# Substitutions in a nanobody against electron transfer flavoprotein subunit beta

The target is a bacterial electron transfer flavoprotein subunit beta: MKIAVCIKQVPDSETRIKMSGPTTELDQTGFTRVLNPYDAYAVEEAVKIKEAGGDVEIVAVTIGPETVKETLKKDCLAVGCDRALLIDDPALQGADEAAIATVLAAVLQKDSFDLILCGIKSIDDDSGQVGIMVAEKLGLPHVSTITHLELGDGTLTAHREIEGGKEIVTASLPALLTCQKGLNEPRLPSLPNIMKANMKPIETMTCADLGLEVPAAKTKIKMYHPPAARGACKLVENDDPAAAARELARLLNEEAKVI

The starting binder is a 115-residue nanobody: QVQLQESGGGLVQAGGSLRLSCAVSGITFSELLLYWYRQAPGKQRELVAIIDPGGETGYADSAKGRFTISRDNTKNTVYLQMDNLKPEDTAVYYCNAYRDYRDYWGQGTQVTVSS

Residues are numbered sequentially along each chain, not by an antibody scheme. All structures and binding effects here are computed, not measured.

The site has a charged side and a hydrophobic side. One target helix presents Glu70, Lys74 and Asp75 to binder Tyr35, Tyr37, Asn96, Tyr98 and Asp103. Another presents Leu191, Ile194 and Met195 to binder Leu33, Leu47 and Ile50. From the binder's CDR3 loop, Tyr101 and Arg102 reach target Asp12, Val34, Leu35 and Ala40.

Each variant is made from, and compared with, the best design so far, called the parent.

## Leu33Ile + Gly58Gln + Asn96His + Tyr101Asp

Together, these substitutions produce far weaker predicted binding, with no reliable pose. In the parent, Tyr101 rests against target Leu35, Ala40 and Asp75, and Asn96 hydrogen-bonds to target Lys74. Replacing a ring with a carboxylate beside target Asp75 is a plausible cause, but the effects cannot be separated. The starting design remains the parent.

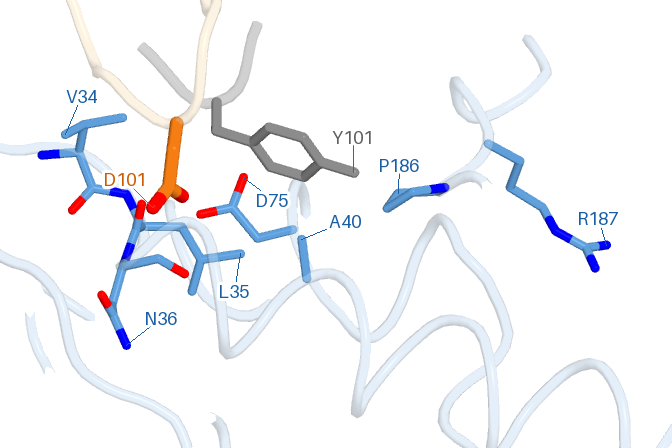
Tyr101Asp is overlaid on the parent's pose near target Leu35, Ala40 and Asp75, with the old side chain gray, the new one orange and target residues blue. Here and below, any dashes link polar atoms that lie close in one sampled model; the text follows the consensus of the predictions, so the two can differ.

## Tyr59Arg

Against the parent, Tyr59Arg is predicted to be about equivalent. Either side chain at this CDR2 position only grazes target Met195, so there is probably little to gain or lose. Tyr59 stays.

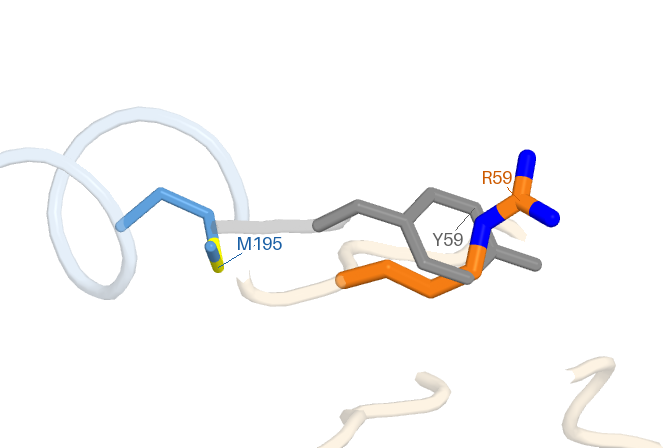
Tyr59Arg is shown beside target Met195.

## Tyr35Gln

When binding is modelled for Tyr35Gln, the result is a gain over the parent. The CDR1 tyrosine lies against target Lys74 and Ile194, whereas glutamine hydrogen-bonds to that lysine. Elsewhere, binder Asp52, Tyr98 and Tyr101 gain contacts with target Leu191, Pro189 and Leu188, respectively. The benefit may therefore come partly from the interface settling differently. This variant becomes the parent.

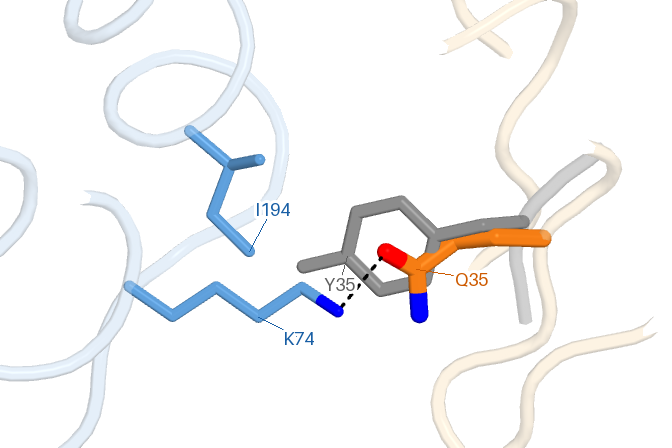
Tyr35Gln is shown with target Lys74 and Ile194.

## Asp103Gln

Following Asp103Gln, the complex is predicted to be more stable. The CDR3 aspartate forms a salt bridge with target Lys74. Glutamine instead hydrogen-bonds to that lysine and to the backbone of target Glu70, lying against both, although binder Asn96 loses its bond to the lysine. A longer, neutral amide may suit a spot where opposite target charges sit together. The substitution is carried forward.

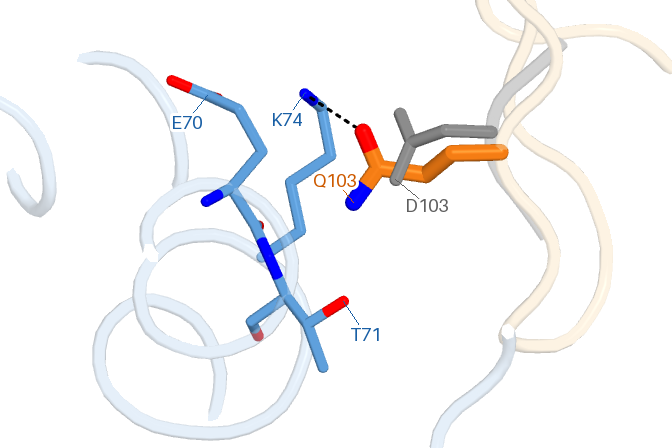
Asp103Gln is shown with target Glu70, Thr71 and Lys74.

## Gly55Asp

The modelled interaction of the Gly55Asp variant keeps roughly the parent's strength. Neither residue makes lasting contact with the target from this CDR2 position, which probably explains the indifference. Gly55 stays.

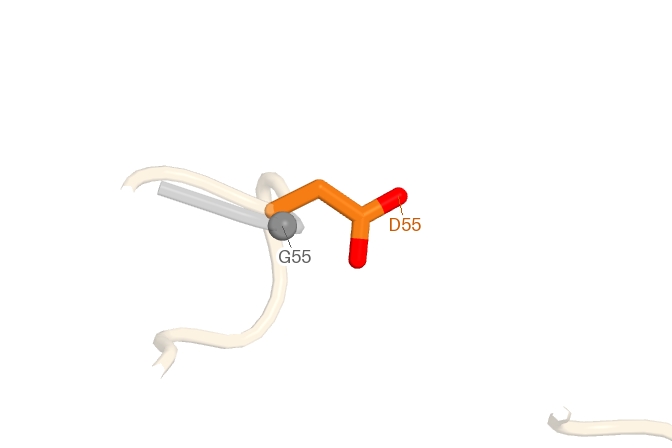
Gly55Asp is shown with no target residue near enough to draw.

## Tyr98Arg

What Tyr98Arg produces is far weaker predicted binding. The parent's CDR3 tyrosine sits against target Lys74, Asp75 and Pro189 and hydrogen-bonds to the aspartate. Arginine could in principle pair with that aspartate, but it lacks the ring and brings positive charge near the lysine. With no dependable pose for the variant, this explanation is tentative. The parent is kept.

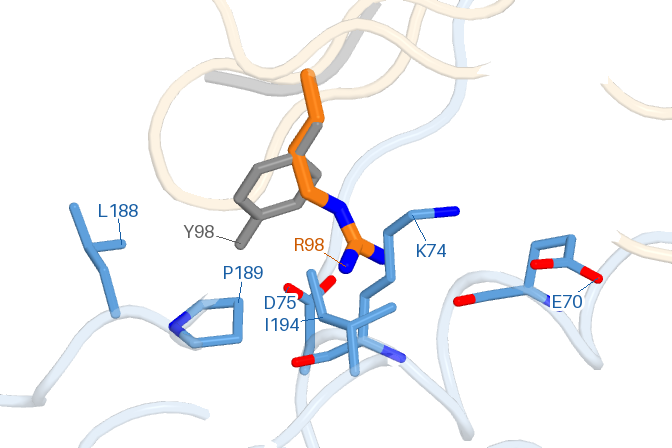
Tyr98Arg is overlaid on the parent's pose near target Lys74, Asp75 and Pro189.

## Gly58Thr + Tyr98Phe + Tyr101Ile + Arg102Asn

Compared with the parent, this combination is predicted to be far worse, and it cannot be placed reliably on the target. It removes the Tyr98 hydroxyl that can bond to target Asp75, and the Arg102 charge that pairs with target Asp12. It also replaces Tyr101, which in this parent hydrogen-bonds to the backbone of target Arg187. Losing several CDR3 interactions at once is a likely cause, though no single substitution can be blamed. None is retained.

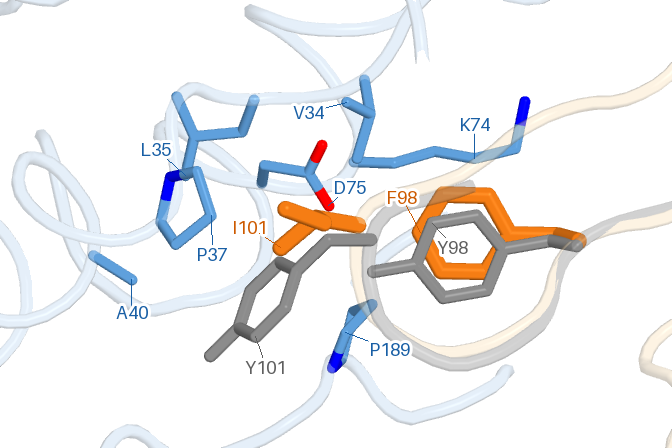
Tyr101Ile and Tyr98Phe are overlaid on the parent's pose near target Leu35, Ala40, Lys74, Asp75 and Pro189.

## Asp100Tyr

For Asp100Tyr, computed binding shows a loss relative to the parent. The CDR3 aspartate only brushes target Leu188. Tyrosine lies against both that leucine and target Ala244, while binder Leu47 loses contact with target Asn198. New contacts at the substituted position thus do not guarantee improvement. Asp100 stays.

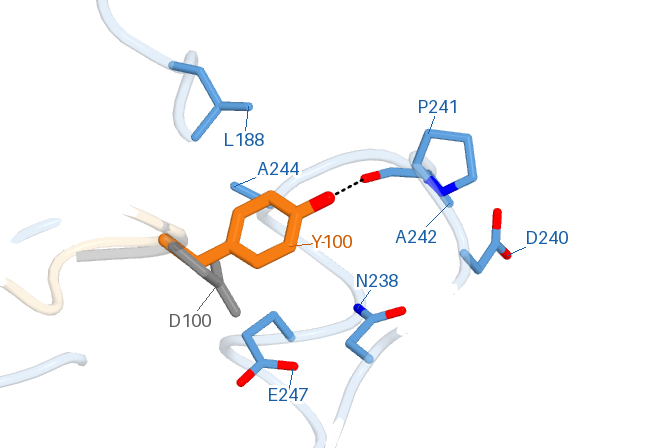
Asp100Tyr is shown near target Leu188 and Ala244, with the parent overlaid on the variant's pose.

## Arg102Leu

After Arg102Leu, the modelled complex is far less stable. Leucine still touches target Asp12 and Val34, as arginine does, but cannot form the salt bridge to the aspartate. This suggests that the charge pair matters more than simply filling the space. Arg102 stays.

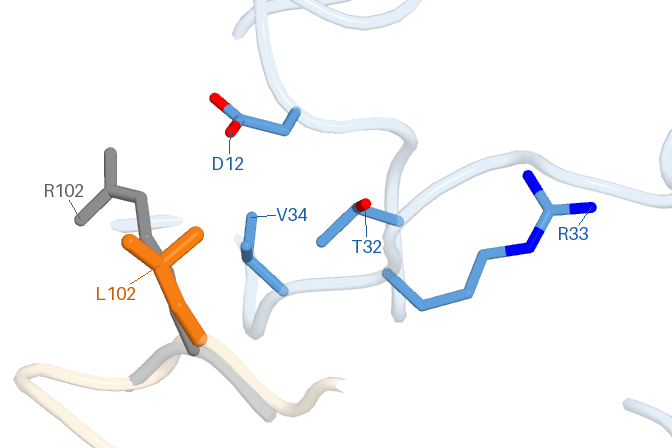
Arg102Leu is shown with target Asp12, Thr32, Arg33 and Val34.

## Ile50Asp

The Ile50Asp variant's predicted interaction loses a great deal of strength, and no trustworthy pose emerges. In the parent, this CDR2 isoleucine nestles among target Leu191, Ile194 and Met195. Burying a carboxylate there would probably cost it its hydration without supplying a charged partner. Ile50 stays.

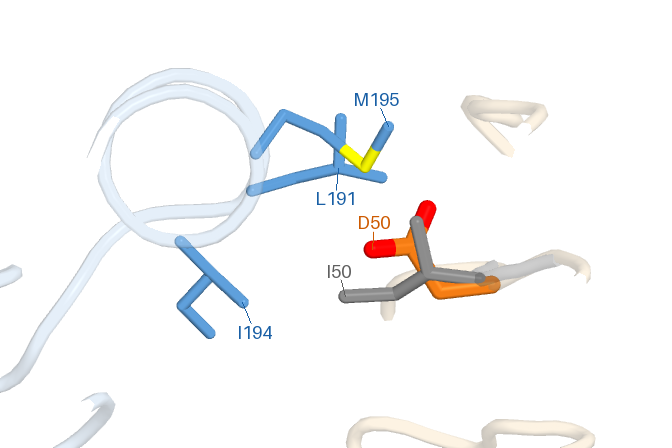
Ile50Asp is overlaid on the parent's pose against target Leu191, Ile194 and Met195.

## Leu33Pro

Leu33Pro produces far weaker predicted binding and leaves the pose uncertain. In the current parent, Leu33 only skims target Ile194, so lost contact hardly explains the drop. Proline restricts the backbone and removes an amide hydrogen, which may distort the end of CDR1. Leu33 stays.

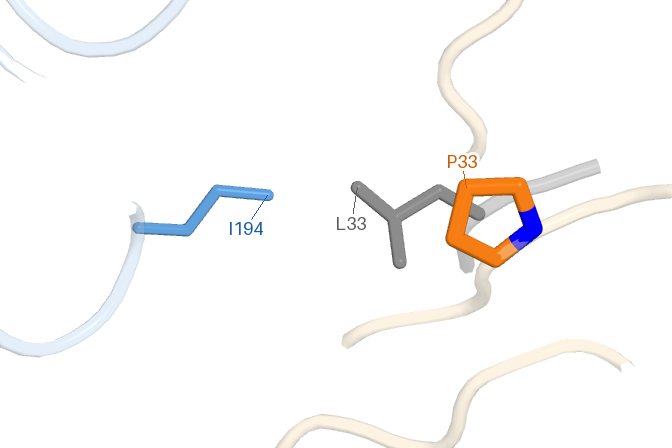
Leu33Pro is shown beside target Ile194.

## Ile27Leu + Gln35Phe + Gly54Ser + Glu56Arg

Set against the parent, this variant is predicted to bind better. Phe35 trades glutamine's hydrogen bond for ring contacts with target Lys74 and Ile194, and binder Asn96 regains its bond to the lysine. Arg56 rests on target Pro192, whereas Glu56 hardly reaches target Leu191. Binder positions 27 and 54 make no persistent target contact before or after.

The contacts point to positions 35 and 56, but neither effect is isolated. All four substitutions pass into the new parent.

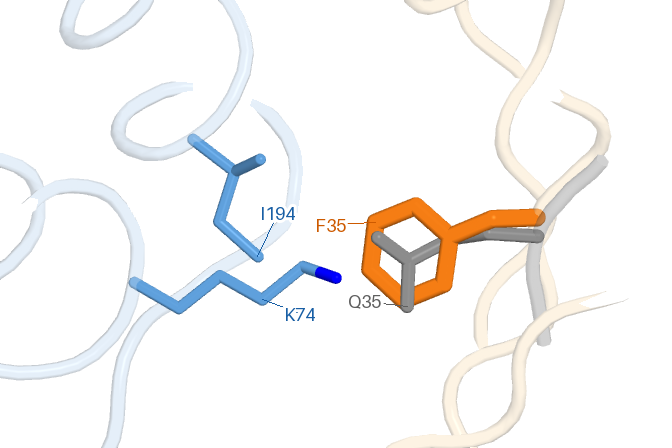
Gln35Phe is shown with target Lys74 and Ile194.

## Tyr104His

Modelled binding for Tyr104His comes out roughly level with the parent. Both rings touch target Thr32, and histidine adds a hydrogen bond to it. That bond may do little more than replace one with water. Tyr104 stays.

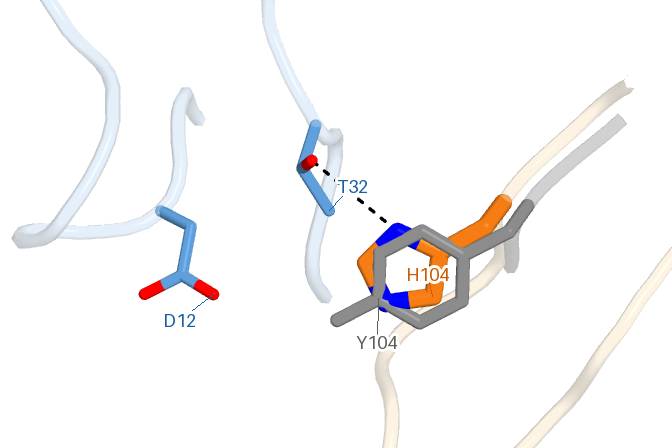
Tyr104His is shown with target Asp12 and Thr32.

## Asp100Phe

Following Asp100Phe, the complex is expected to be less stable. Aspartate makes only glancing contact with target Val34 and Leu188, while phenylalanine presses against target Leu188 and Glu255. The contacts alone do not explain the loss. Since tyrosine also fares worse here, the position may disfavor bulky rings or benefit from aspartate's charge. The parent is unchanged.

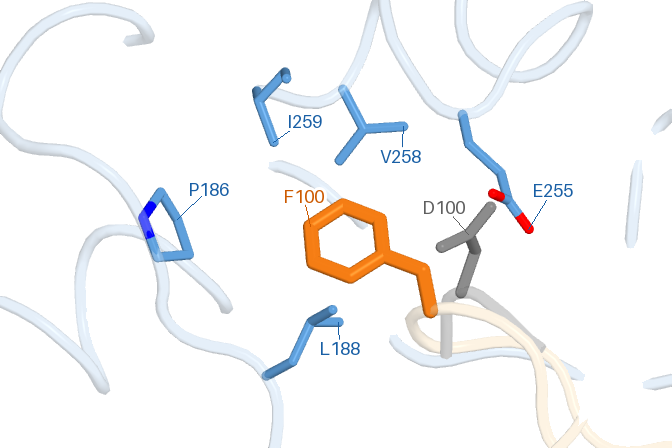
Asp100Phe is shown near target Pro186, Leu188 and Glu255.

## Tyr98Leu

With Tyr98Leu, the computed interaction falls far below the parent's strength. Leucine keeps the contact with target Pro189 but loses those with target Lys74 and Asp75, including the hydrogen bond. Binder Tyr101 and Gln103 also lose packing against target Leu188 and Glu70, respectively, although binder Tyr37 gains some against the lysine. Hydrophobicity alone seems insufficient here, and tyrosine may help position its neighbors. Tyr98 stays.

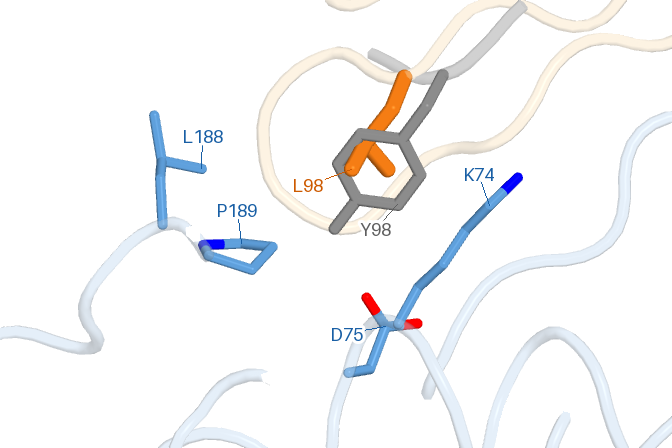
Tyr98Leu is shown with target Lys74, Asp75, Leu188 and Pro189.

## The resulting design

The best design carries Ile27Leu + Tyr35Phe + Gly54Ser + Glu56Arg + Asp103Gln and is predicted to bind far better than the start, in a well-defined pose.

Its sequence is: QVQLQESGGGLVQAGGSLRLSCAVSGLTFSELLLFWYRQAPGKQRELVAIIDPSGRTGYADSAKGRFTISRDNTKNTVYLQMDNLKPEDTAVYYCNAYRDYRQYWGQGTQVTVSS

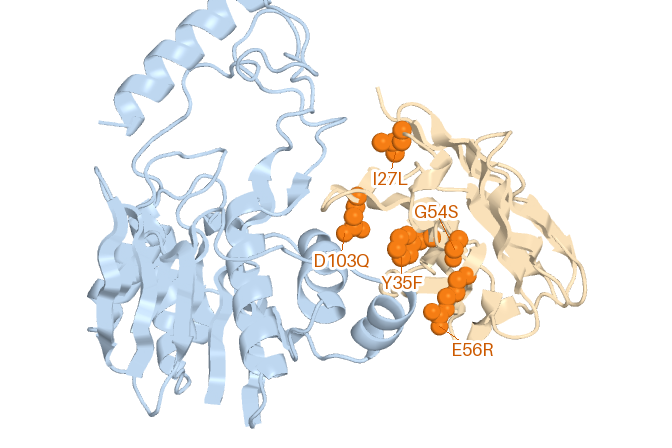
The final complex is shown with the target pale blue, the binder pale orange and the side chains that differ from the start as orange spheres.

## What this target wants from a binder

The predictions favor three binder anchors: Tyr98 against target Lys74, Asp75 and Pro189; positively charged Arg102, paired in the final model with target Asp12 and Glu14; and hydrophobic Ile50 against target Leu191, Ile194 and Met195. Binder Tyr101 also looks worth keeping, though it is replaced only in combinations.

Around target Glu70 and Lys74, they favor neutral glutamine over aspartate at binder position 103, alongside hydrogen bonds from binder Tyr37 and Asn96. At binder position 35, glutamine is preferred to tyrosine, while Phe35 and Arg56 are supported only as part of a group.

They argue against aspartate at binder position 50, proline at 33, arginine or leucine at 98, tyrosine or phenylalanine at 100, and losing the charge at 102. The substitutions tried at 55, 59 and 104 make little predicted difference.